The target is a bacterial DUF5615 domain-containing protein.

Target sequence: MSAARLYVDEDVHSAVAAQLRRRGYDVTSAGESGNLGASDGAQLEFAAFQGRAILTFNVGDFCRLHTEYIRTGREHCGVIVSDQVPIGEVVKRCVRLLSTLTADELRGDTQFLGSWR

Starting binder: MAPLTRAERRRRRREALRELEEAVERSRTREEFLERMLEILAKYEDAFDPREVKELKKIFPEEWKARQ

Every structure and binding change described here is a computed prediction, not a measurement.

What does E52L/E55D/F60K/R67G do to the binder's third helix? It is predicted to be highly deleterious, and the variant cannot be placed reliably on the target. In the starting design, E52 grazes the target's C63 and T110, E55 rests against its G60 and C63, F60 covers its T67, and R67 sits near the like-charged R71. Removing that repulsion sounds useful, but any benefit is hidden among the other mutations.

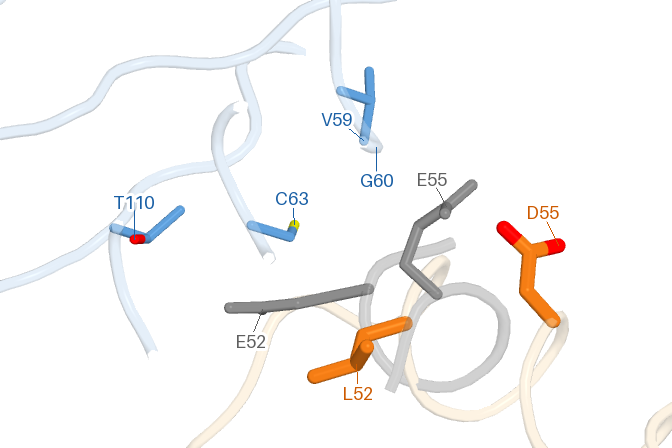
E52L and E55D on the parent's pose near target V59, G60, C63 and T110, with old side chains gray, new ones orange and target residues blue. The close-ups each come from a single predicted structure, whose polar contacts are dashed; the discussion ignores those that don't recur across predictions.

How about I59V, in the same helix? It ranks far worse, with no dependable binding mode. The binder's isoleucine lies against target C63 and R64. Valine is only one carbon smaller, which suggests that this spot needs isoleucine's full hydrophobic reach.

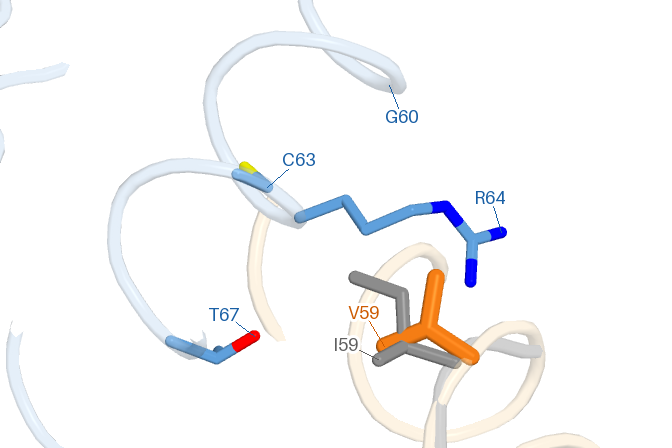
I59V on the parent's pose, beside target G60, C63, R64 and T67.

What happens with D49T/E55K? The pair underperforms in silico, and the binder docks differently. Loop residue D49 had leaned on target F112, whereas threonine only brushes S115. The charge-reversed K55 gives up target G60 and C63 and finds no lasting partner. Either loss could matter.

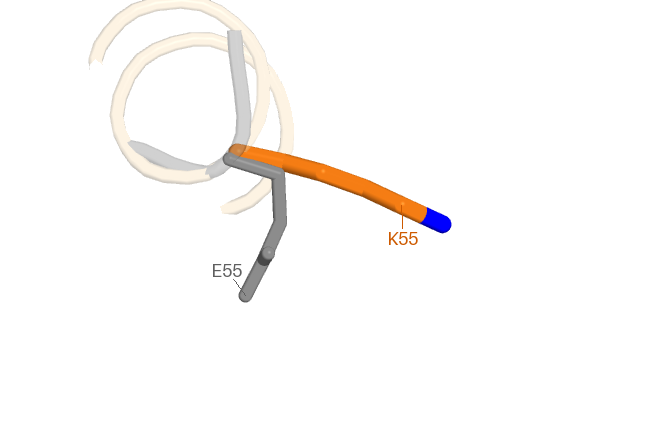
E55K, with the old binder laid onto the new pose and no target residue close enough to draw.

How does E21D fare in the first helix? It is predicted to bind much more weakly, and its placement becomes uncertain. The binder's E21 lies against target R71. Aspartate keeps the charge on a shorter arm, which may fit poorly in this particular parent.

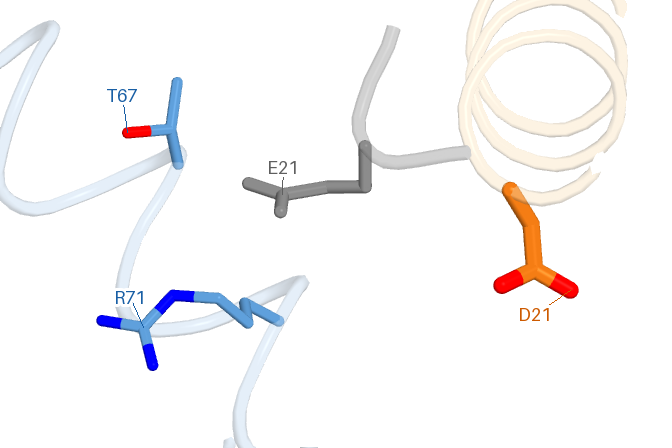
E21D on the parent's pose, near target T67 and R71.

And R10K, earlier in that helix? It is predicted to be beneficial and becomes the parent. Arginine hydrogen-bonds to the backbone of target E105 and R107. Lysine keeps the R107 bond, trades E105 for D104 and settles against D109. Its compact charged tip may suit this stretch of backbone better than arginine's broad one.

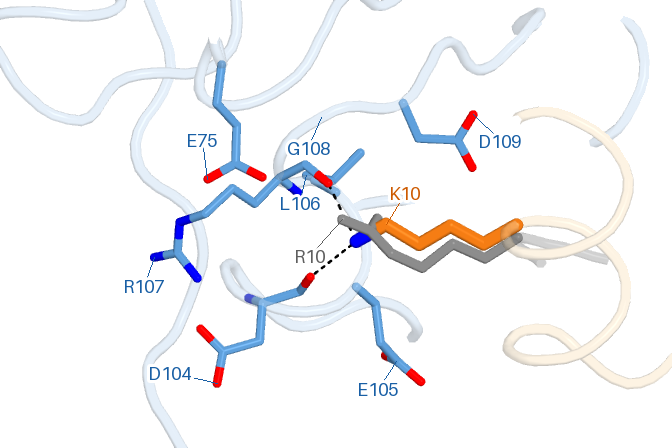
R10K beside target D104, E105, R107 and D109.

What comes of E63F, in the third helix? It underperforms badly in silico and adopts a different pose. In the parent, the binder's E63 forms a salt bridge with target R71, while phenylalanine ends up against target G60. Here the new contact apparently cannot make up for the lost charge pair.

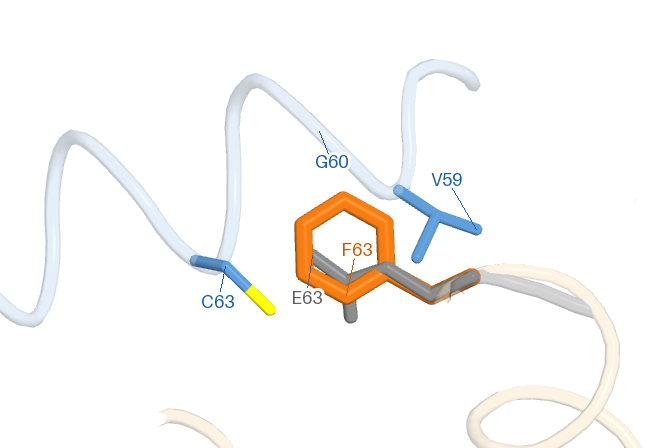
E63F near target V59, G60 and C63, with the old binder laid onto the new pose.

Where does L17F/E21D/R51I/E63Q lead? It ranks better, and all four mutations carry forward. L17 touched target I70, but the larger F17 spreads over H66, T67 and T110. D21 meets target T67 and forms a salt bridge with R71, a role given up by position 63, whose glutamine now lies against target R64. I51 trades arginine's salt bridge to target D83 and contact with F112 for G114.

The pose shifts too. The binder's R6 and D49 gain hydrogen bonds to the T100 backbone and S115 respectively, R9 loses its salt bridge to D109, and E55 moves near the like-charged D83. No single mutation can take the credit, but E21D, harmful alone, is evidently tolerated in this arrangement.

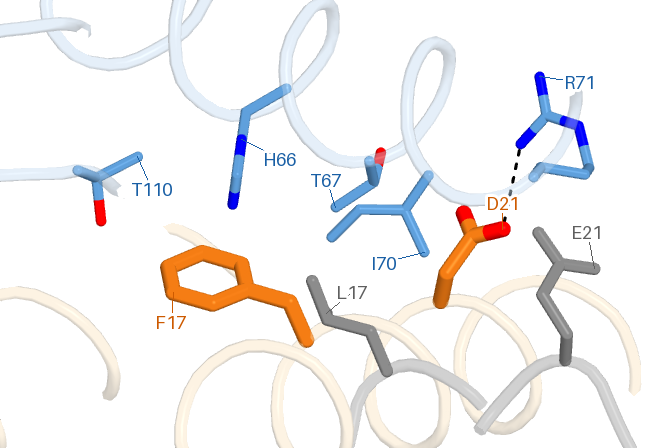
L17F and E21D with target H66, T67, I70, R71 and T110.

What is the effect of R6N/E52R? It is predicted to be very harmful, leaving no trustworthy pose. The parent's R6 bonds to the target's T100 backbone, touches L101 and pairs with E105, while its E52 lies against F112. Asparagine removes a charge and arginine reverses one, so either helix could be the source of the trouble.

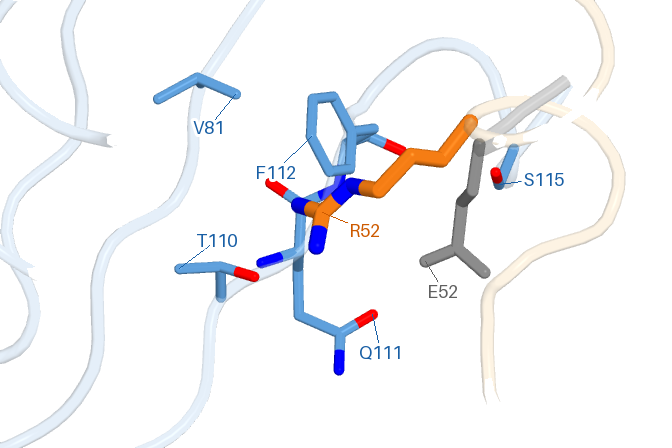
E52R on the parent's pose, near target T110, Q111, F112 and S115.

How does the first helix respond to R13W/F17M? The variant ranks far below the parent and has no convincing placement. The binder's R13 forms a salt bridge with target D109 and a hydrogen bond to the T110 backbone. Tryptophan cannot supply that charge, and methionine lacks the flat ring that F17 lays across target H66, T67 and T110.

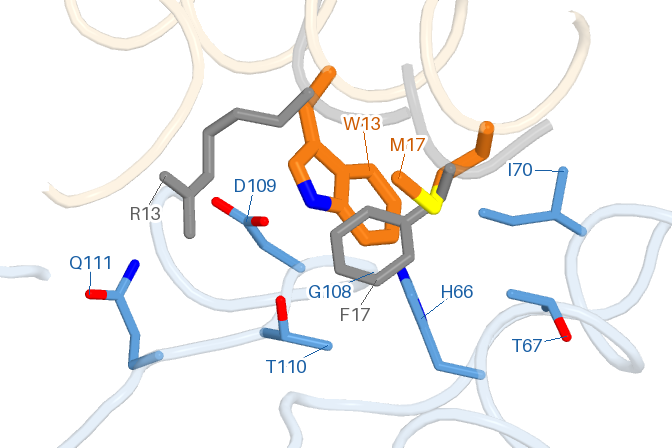
R13W and F17M on the parent's pose, near target H66, T67, D109 and T110.

What about K10R/F17N/E55K/L56T? Predicted binding is much weaker, and the pose is unresolved. This undoes the helpful lysine, replaces F17's ring with a small polar group, and alters E55 and L56, which both now contact target F112. Lost hydrophobic surface is a plausible cause, though not an isolated one.

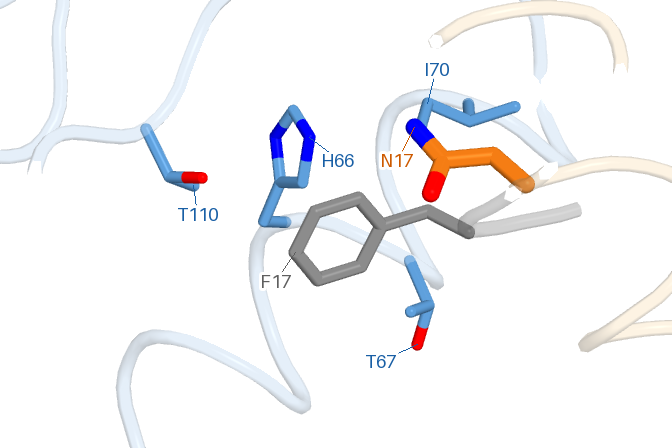
F17N on the parent's pose, near target H66, T67, I70 and T110.

How does R18K/E52R/I59A/F60I compare? It is predicted to be strongly deleterious, with no reliable docking. In the parent, R18 touches target I70, E52 touches F112 and F60 touches T67, while I59 nestles among the target's V59, C63 and F112. Since even valine was costly at binder position 59, alanine is a natural suspect, although E52R also recurs from an earlier setback.

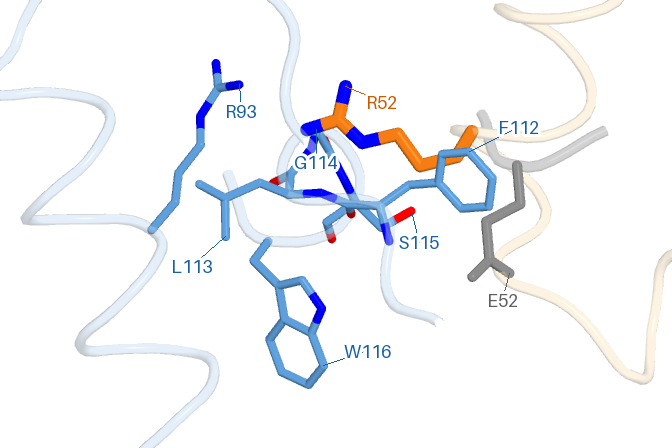
E52R on the parent's pose, near target R93, F112, S115 and W116.

What does R6H do by itself? It is predicted to be neutral, and the parent stays. Histidine still touches target E105 but loses the salt bridge, the L101 contact and the bond to the T100 backbone. Those interactions seem to add little, which casts more suspicion on E52R in the R6N/E52R trial.

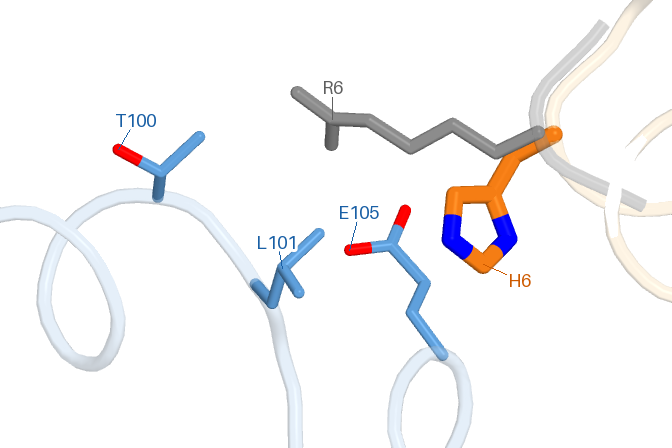
R6H beside target T100, L101 and E105.

And R6D/R14V/R18Y/I51V? This set ranks worse. V14 sits more firmly on target I70 than arginine did, Y18 reaches R71 as well as I70, and V51 adds S115 to G114. However, D6 puts a negative charge beside target E105, where arginine had a salt bridge. That repulsion may outweigh the added contacts.

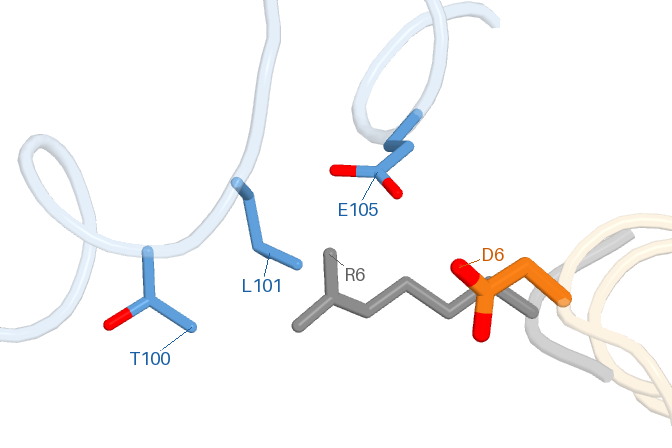
R6D beside target T100, L101 and E105.

What follows from R14K/F17W/L56A/F60A? It underperforms the parent in silico. K14 settles on target I70, and W17 gains C63 and I70 while losing T67. The alanines no longer hold target F112 and T67 as L56 and F60 did, and the binder's E52 also leaves F112. A bigger ring on the first helix apparently does not compensate for stripping the third.

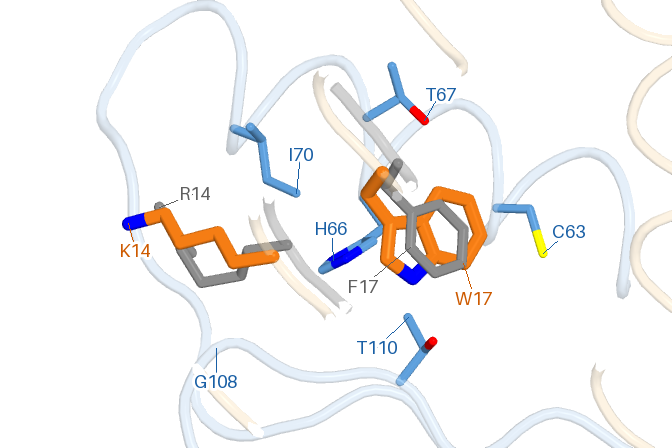
F17W and R14K with target C63, H66, T67, I70 and T110.

How does I51Y/Q63F play out? It is predicted to bind more tightly and becomes the parent. I51 touched only target G114, while tyrosine also reaches F112 and R117. Q63 touched only target R64, while phenylalanine also covers G60 and C63. Elsewhere, the binder's R14 and F17 close onto I70, and E55 is no longer near D83.

Both rings plausibly bury more surface, though their contributions are not separated. Phenylalanine at 63 was harmful earlier, when it displaced the salt bridge to R71. With D21 now making that bridge, the position may be free for hydrophobic contact.

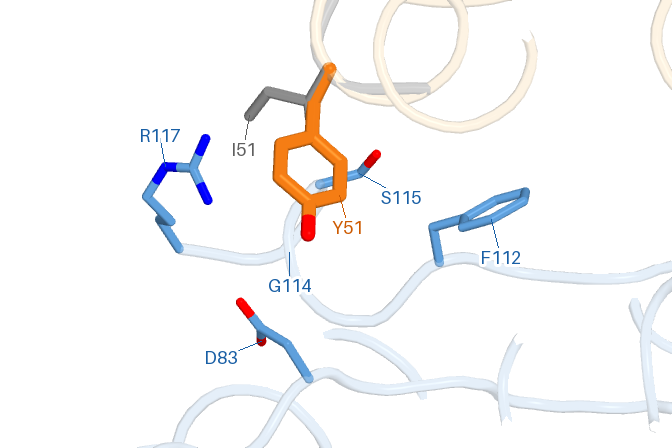
I51Y with target D83, F112, G114, S115 and R117.

What happens under Y51I/L56E? The variant ranks far worse, and no credible pose emerges. It removes the tyrosine spanning target F112, G114 and R117, and puts a charge where L56 meets F112. Isoleucine at 51 was workable in the previous parent, so the likelier problem is glutamate against an aromatic ring.

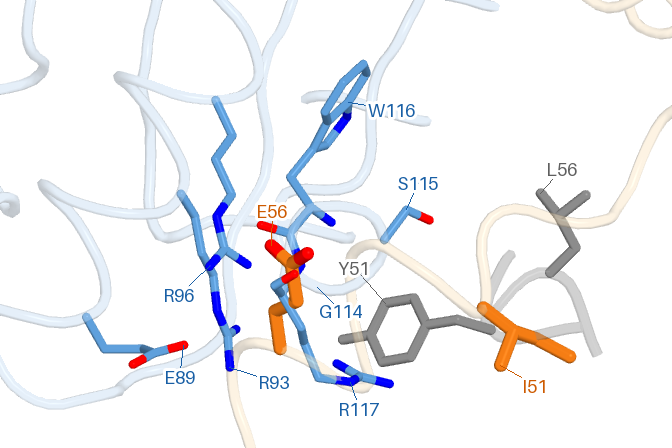
Y51I and L56E on the parent's pose, near target R93, G114, S115 and R117.

What does E52Y/I59Q bring? It is predicted to be very harmful, and the binder's position is uncertain. Tyrosine adds bulk where E52 meets target F112, and glutamine brings a polar amide to I59's site among target V59, C63 and F112. The result fits a need for isoleucine there, though tyrosine may contribute.

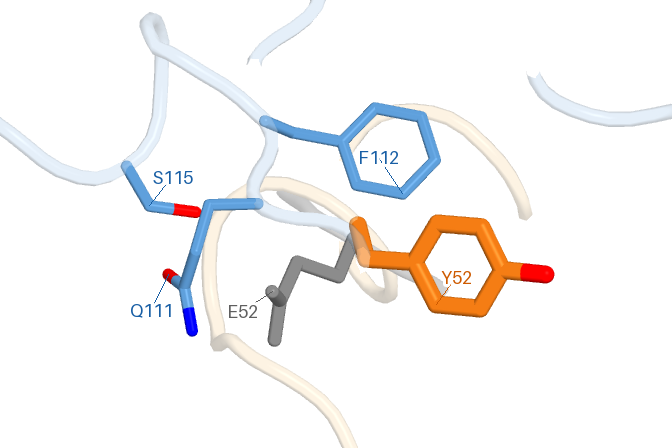
E52Y on the parent's pose, near target Q111, F112 and S115.

How does K10H/D21M/E55L/F60L perform? It underperforms by a wide margin in silico. H10 still bonds to target backbone, at E105 and R107, and L55 keeps the F112 contact. But M21 loses the salt bridge to target R71, only skimming C63 and T67, and L60 loses phenylalanine's hold on T67. These losses offer the simplest explanation, even though the binder's R14 gains a salt bridge to E75.

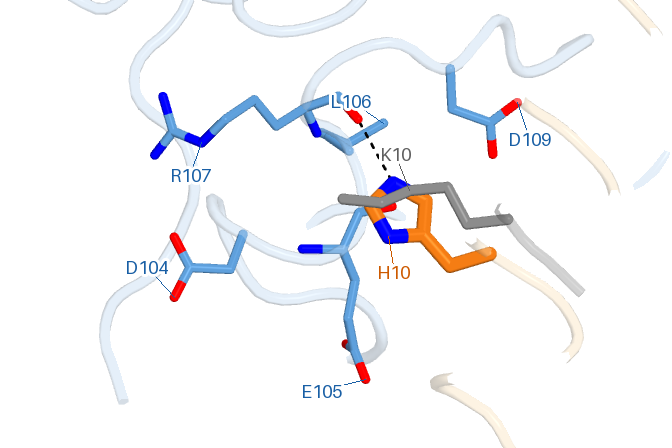
K10H beside target D104, E105, R107 and D109.

The best design is the one from the I51Y/Q63F trial. It carries R10K/L17F/E21D/R51Y/E63F relative to the start, ranks far better, and has a confidently predicted interface.

Final binder: MAPLTRAERKRRRREAFRELDEAVERSRTREEFLERMLEILAKYEDAFDPYEVKELKKIFPEFWKARQ

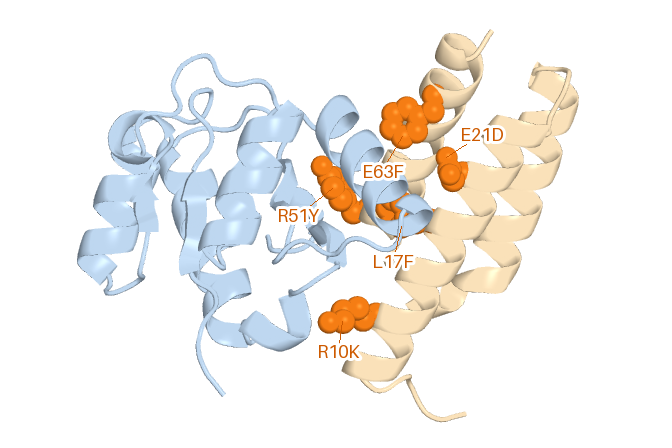
The final complex, with the target pale blue, the binder pale orange and side chains that differ from the start as orange spheres.

The predictions favor broad hydrophobic coverage of the target's V59 to I70 stretch and its F112. On the binder's third helix, that means isoleucine at 59, leucine at 56, and aromatic rings at 51, 60 and 63. On the first helix, it means phenylalanine at 17, over target H66, T67 and I70. Polar contacts complete the interface: lysine at 10 for the D104 and R107 backbone, arginine at 13 for D109 and T110, and aspartate at 21 for R71. D21 and F63 are favored only in combination with other mutations, as each ranked far worse alone in an earlier parent.

Binder position 6 tolerates histidine, but an acid facing target E105 appears unwise. The predictions also argue against shrinking 59 and, from combined mutations only, against small or polar residues at 17, 56 and 60, a positive charge at 52 or 55, and leaving target R71 without an acidic partner.